# Nanobody variants against Mu-like prophage protein gpG

The nanobody covered a mostly helical surface of Mu-like prophage protein gpG from Moraxella. Leucine, isoleucine, alanine and proline side chains made up its nonpolar portion, with acidic and other polar residues around them.

Target sequence: MTQITIDISNDLPLLQDNVETLTEKLGDLTPLMQAIGSLLEGSTRQRFLDKKAPDSTSWANLMPSTQTQKGNNNILVKSGDLISSITNHADKYSVTVGTPETYGVYHQFGTDKMTARPFLGLSDDDKEEIYELINEILMDD

Starting nanobody (VHH): QVQLVESGGGLVQAGGSLRLSCAASGFTFRIFIMYWYRQAPGKEREWVAAIWAVGDKTEYADSVKGRFTISRDNAKNTVYLQMNSLKPEDTAVYYCYVNIDGEYWGQGTQVTVSA

Modelled complex:
Amino acid sequence: MTQITIDISNDLPLLQDNVETLTEKLGDLTPLMQAIGSLLEGSTRQRFLDKKAPDSTSWANLMPSTQTQKGNNNILVKSGDLISSITNHADKYSVTVGTPETYGVYHQFGTDKMTARPFLGLSDDDKEEIYELINEILMDD
Amino acid sequence: QVQLVESGGGLVQAGGSLRLSCAASGFTFRIFIMYWYRQAPGKEREWVAAIWAVGDKTEYADSVKGRFTISRDNAKNTVYLQMNSLKPEDTAVYYCYVNIDGEYWGQGTQVTVSA
């Protein structure tokens, strides 16, 4: 299993600062964490379309040389299975996004023969979108 | 319980337009990304479009970019798919989808585009 876990106390300080207000508005934080999980699945799948890591670095820029370009074609064939397997699980204070596909670990971290093409991570754009969602809830009296 | 109900499908000639609706209930609609998928006969279900909960962020499959527009009305708990310049290859059952604690699909609405 290749995955990341987002914990509100460590990763989302705007959410942590507003836990009581958000709980009053929603009854429970679990639906918000589920929505964040769904958001992160969407952004993770988008990275396959954009061929970019969470830090916006292009996967092509992560390749060591042009002589390894043949591996890039094989990655495109396997990416469909990987994209369709992206899932999340959320509880009251955390969300995990990942894939059970064994190819996911090779894609994320690379191997001796294959350069990493990261897709899991909490990007700056992800944080902005999450905070926009949180702010909408806080302002919706 | 989560419920998604699509409507607005039908038979249309190539070049025509249709607008699909998906009425949602049983969850906090306004905070979730909503999706449209479609499935042509004998083919796998494929993603068509997504709309984020806030901001006007939308994404489209390459095959529909510039022709289809996804939108939402959070006051009505409804997501829409405006389909313009329809082609016979757009013929499919169209499904509304959301991922909450698992996958939830509507029953679908048939779109048939004739030459």

All structures and outcomes here were computed, and none was measured. Residues are numbered sequentially along each chain, with no antibody scheme. Every replacement was in the nanobody, and each variant was made from and compared with the baseline, the best design up to that point.

## F32->Y and A53->S

F32 in CDR1 lay against the target's Q34 and A35, while A53 in CDR2 grazed its L133. Adding a hydroxyl to each made the design rank worse, and the baseline stayed. The variant had no reliable predicted placement. Polar groups may have been costly beside nonpolar surface, but the two effects could not be separated.

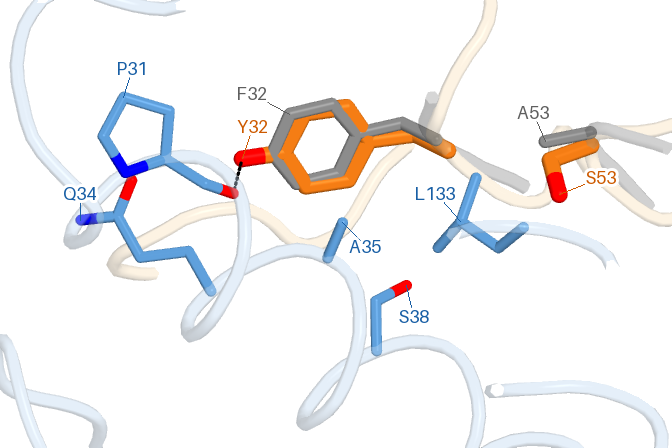
F32->Y and A53->S near target P31, Q34, A35, S38 and L133, with old side chains in gray, new ones in orange and target residues in blue. Dashes in these pictures mark polar contacts in a single prediction; the description keeps to bonds found in a majority of the models.

## A53->M and D101->R

A53 lightly brushed the target's L133, as D101 in CDR3 did its Q34. The calculation strongly disfavored this pair, which was dropped. With no trustworthy model of the complex, crowding by methionine and the charge reversal both remained possible causes.

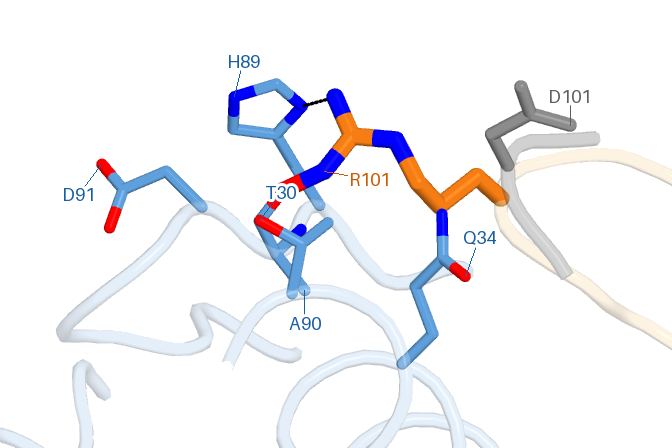
D101->R with target T30, Q34, H89, A90 and D91.

## I31->L and W52->Y

I31 in CDR1 sat among the target's P31, A35, L133 and I137. W52 in CDR2 covered target L39 and G42 and hydrogen-bonded to E129. This variant ranked better and became the baseline.

L31 kept P31 and I137, and Y52 rested against E129. The nanobody's F32 gained target S38, while its W47 and E59 lost target L49 and Q46, respectively. The reshaped side chains may have let the loops settle differently, though neither replacement could be credited alone.

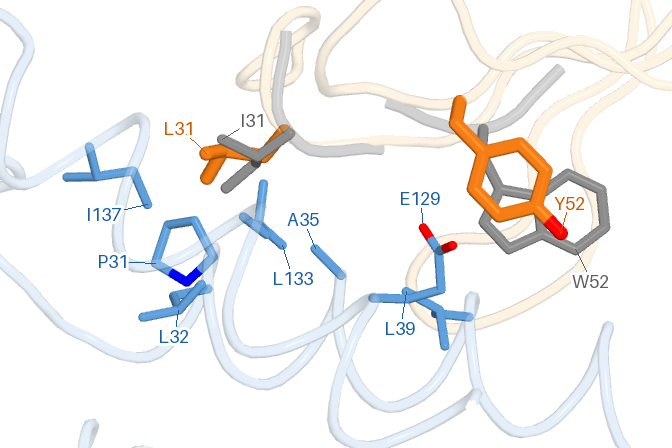
I31->L and W52->Y among target P31, L32, A35, L39, E129, L133 and I137.

## V54->A

V54 in CDR2 touched the target's E132, L133 and E136. Trimming it to alanine was expected to help, and the replacement was carried forward. A54 retained only E136, and the nanobody's D56 now lay near the like-charged target E132. These contacts did not explain the gain.

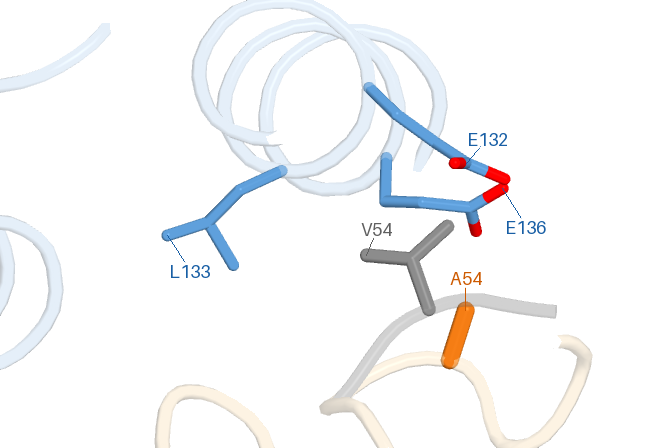
V54->A beside target E132, L133 and E136.

## R30->V

R30 in CDR1 formed a salt bridge with the target's D140. With valine there, the design ranked far worse, so arginine stayed. No dependable binding arrangement emerged. A short, branched side chain probably could neither pair with D140 nor reach the surface around it.

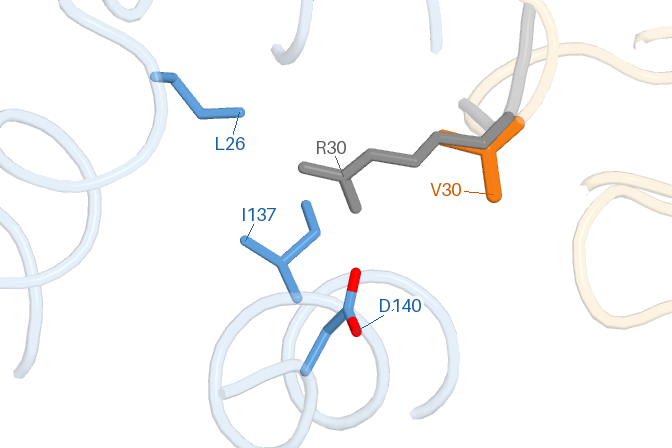
R30->V with target L26, I137 and D140.

## D101->N

D101 made only glancing contact with the target's Q34. Its replacement by asparagine was expected to hurt badly and was not kept. N101 instead skimmed target N88 and H89. Since the two side chains are similar in size, the lost charge may have mattered, but such faint contacts offered no clear explanation.

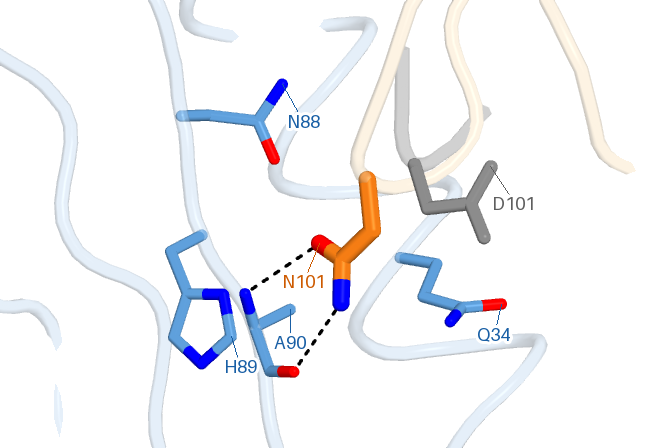
D101->N near target Q34, N88, H89 and A90.

## L31->R

L31 nestled against the target's P31 and I137. Arginine in its place was heavily disfavored by the calculation, and leucine remained. The nanobody could not be placed with confidence, plausibly because a long, charged side chain suited this nonpolar patch poorly.

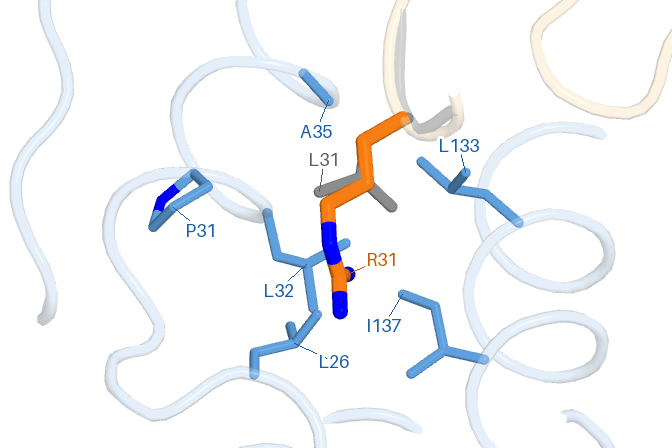
L31->R, laid onto the earlier design's pose, with target L26, P31, L32, A35, L133 and I137.

## T28->I and N99->S

T28 in CDR1 just reached the target's P31. N99 in CDR3 hydrogen-bonded to target E41 and, through a backbone bond, to S38. The calculation favored the pair, and both replacements entered the baseline.

I28 made fuller contact with P31, S99 preserved the hydrogen bonding, and framework W47 regained target L49. More nonpolar surface against the proline ring was a reasonable explanation, although serine's share was unknown.

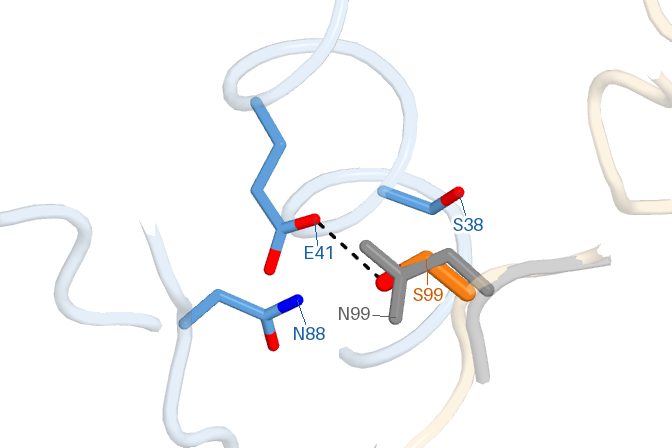
N99->S with target S38, E41 and N88.

## R30->Y and L31->Q

R30 paired with the target's D140, and L31 leaned on its P31 and I137. Replacing both ranked far worse and left the baseline in place. The predicted complex was unreliable. The variant had given up a charge pair and put a polar amide where a hydrocarbon had been, and this comparison alone could not say which mattered.

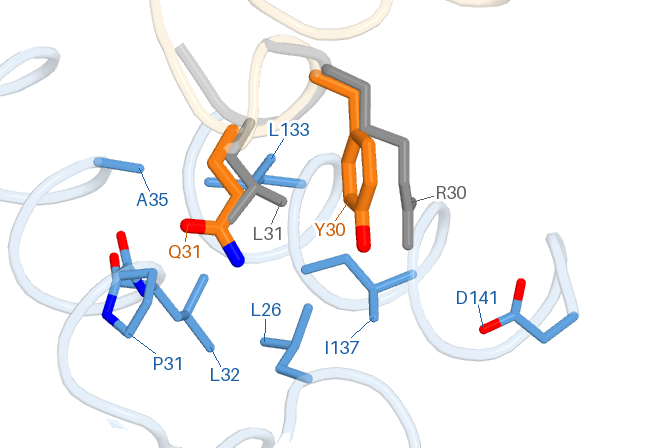
L31->Q and R30->Y, laid onto the earlier design's pose, with target L26, P31, L32, A35, L133, I137 and D141.

## A54->V

A54 touched the target's E136. Restoring valine left the ranking about the same, and alanine was retained. V54 recovered target E132 and L133, and the nanobody's D56 no longer sat close to E132. Alanine's earlier advantage thus did not recur, suggesting that it depended on the rest of the design and that extra contact here counted for little.

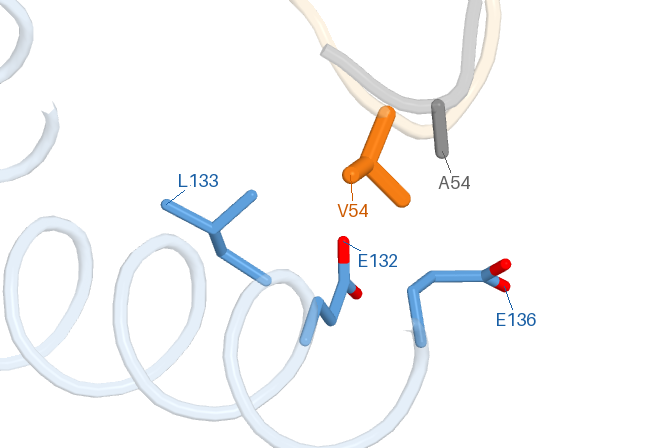
A54->V beside target E132, L133 and E136.

## R30->A and S99->R

R30 supplied the salt bridge to target D140, while S99 hydrogen-bonded to target S38 and E41. Together these replacements were expected to hurt considerably, and neither was adopted.

A30 had no stable contact with the target. R99 kept the backbone bond to S38, lay along E41 and formed a salt bridge with it. Given the valine result, shortening position 30 was a likely contributor, but arginine's own effect at 99 was unresolved.

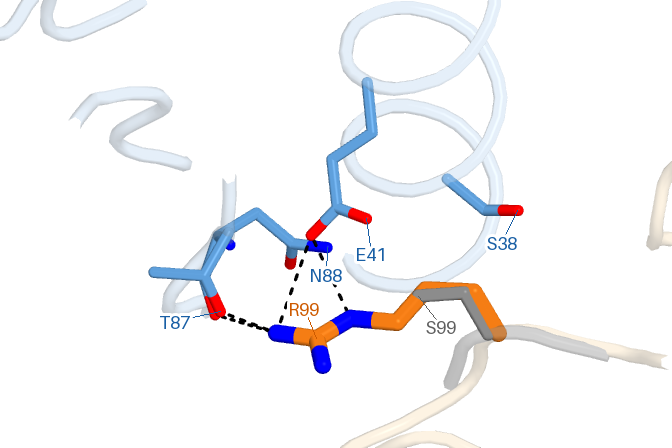
S99->R with target S38, E41, T87 and N88.

## F32->Y and Y52->F

F32 rested on the target's Q34, A35 and S38, and Y52 on its L39 and E129. Adding a hydroxyl to one ring while removing it from the other ranked far worse, so the baseline held. No credible placement was found. The first ring may have lacked room for the group, or the second may have needed it near E129.

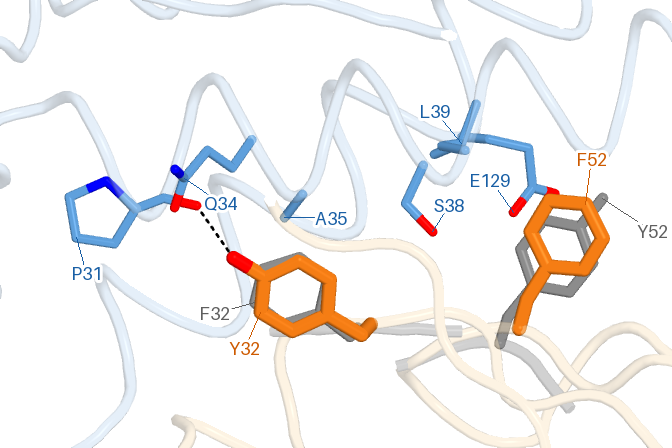
F32->Y and Y52->F with target P31, Q34, A35, S38, L39 and E129.

## R30->Y

Here only R30, the salt-bridge partner of target D140, was replaced. Tyrosine was expected to make little difference, and the baseline kept arginine.

Y30 lightly touched target L26, L133, I137 and D140, and the nanobody's E59 regained target Q46. The salt bridge therefore seemed dispensable if a large side chain still reached this surface, as valine presumably had not. The result also pointed to L31->Q as the main liability in the earlier R30->Y pair.

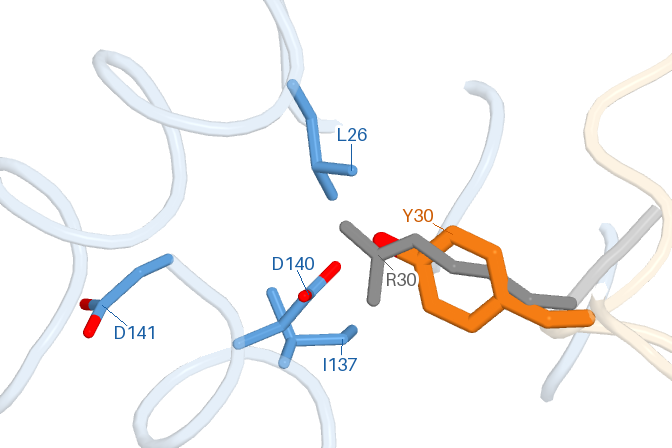
R30->Y with target L26, I137, D140 and D141.

## L31->V and F32->Y

L31 contacted the target's P31 and I137, and the adjacent F32 its Q34, A35 and S38. This combination was sharply disfavored by the calculation and set aside. Its position on the target was uncertain. Valine may have underfilled the nonpolar patch, though F32->Y had also appeared in other poorly ranked variants.

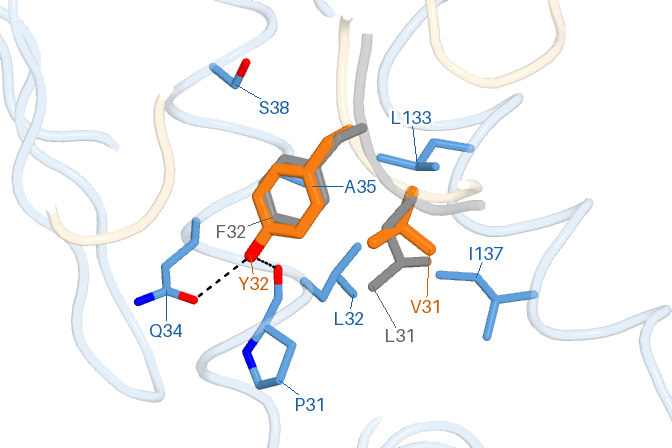
F32->Y and L31->V with target P31, L32, Q34, A35, S38, L133 and I137.

## Y52->F and K57->I

Both CDR2 residues met the target's E129: Y52 lay against it and L39, while K57 formed a salt bridge with it. The variant ranked far below the baseline and was discarded.

F52 held only L39, and I57 touched E129 without any charge to offer. Leaving the carboxylate with neither a hydroxyl nor an ammonium group nearby probably carried a cost, which could not be divided between the replacements.

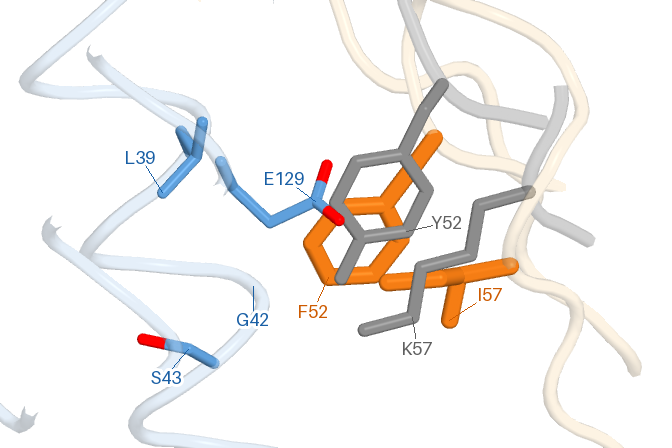
Y52->F and K57->I with target L39, G42, S43 and E129.

## L31->Y and F32->Y

L31 covered the target's P31 and I137, while F32 covered its Q34, A35 and S38. Tyrosine at both positions was expected to hurt greatly, and the baseline was unchanged. The model gave no convincing complex. Added bulk and polarity may have spoiled the fit of CDR1, but neither tyrosine was tested alone.

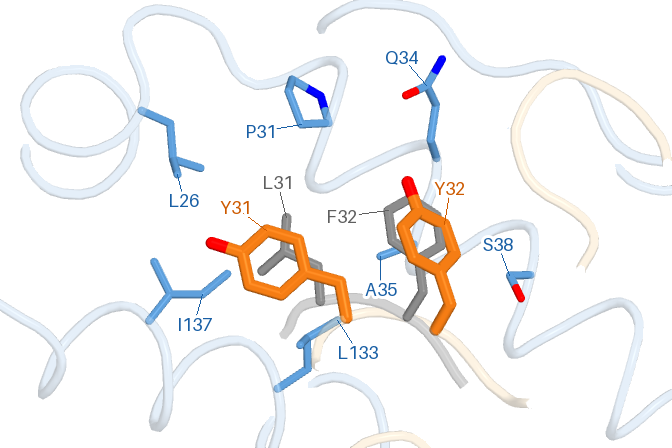
L31->Y and F32->Y with target L26, P31, Q34, A35, S38, L133 and I137.

## R30->N and F32->I

R30 reached the target's D140, and the F32 ring spanned its Q34, A35 and S38. The calculation strongly disfavored this variant, and it went no further. Its placement was again unreliable. Asparagine's short reach, the loss of the flat ring, or both could have been responsible.

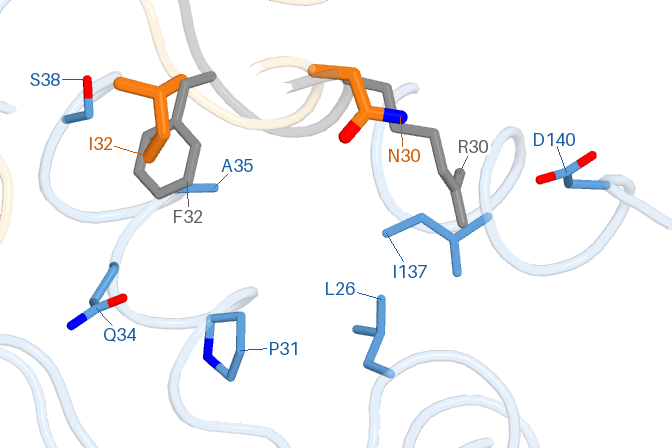
F32->I and R30->N with target L26, P31, Q34, A35, S38, I137 and D140.

## The resulting design

The best design overall carried T28->I, I31->L, W52->Y, V54->A and N99->S. It ranked far better than the starting nanobody, and its interface was predicted with confidence.

Final sequence: QVQLVESGGGLVQAGGSLRLSCAASGFIFRLFIMYWYRQAPGKEREWVAAIYAAGDKTEYADSVKGRFTISRDNAKNTVYLQMNSLKPEDTAVYYCYVSIDGEYWGQGTQVTVSA

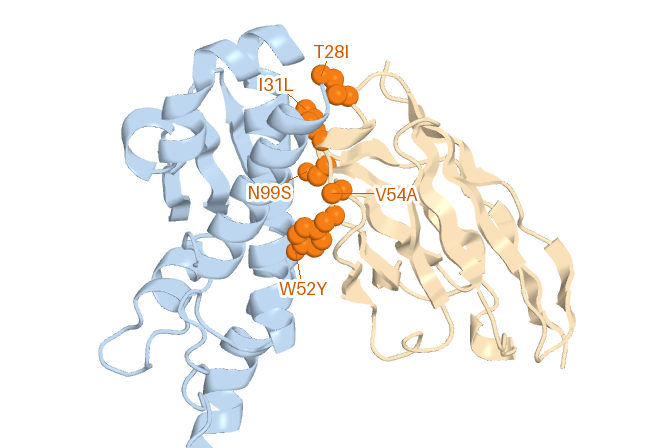
The whole final complex, with the target in pale blue, the nanobody in pale orange and side chains that differ from the start as orange spheres.

## What the predictions favored on this target

The predictions favored nonpolar CDR1 side chains over the target's helices: I28 against P31, L31 against P31 and I137, and F32 over Q34, A35 and S38. Charged or polar residues at 31 were disfavored. Every variant that replaced F32 ranked worse, although each carried a second replacement. Position 30 appeared to need a large side chain reaching target D140, with arginine and tyrosine comparable and shorter residues best avoided.

In CDR2, the calculation favored keeping Y52 and K57 together beside target E129, over a nonpolar pair. Position 54 accepted alanine or valine. In CDR3, serine at 99 maintained the hydrogen bonding to target S38 and E41, and D101 was best left acidic despite its faint contact.

The nanobody's I33, W47 and I100 met target L39, L49 and Q34, respectively, but were never varied. Neither was D56, which remained close to the like-charged target E129 and E132, so the preferences at these positions stayed unknown.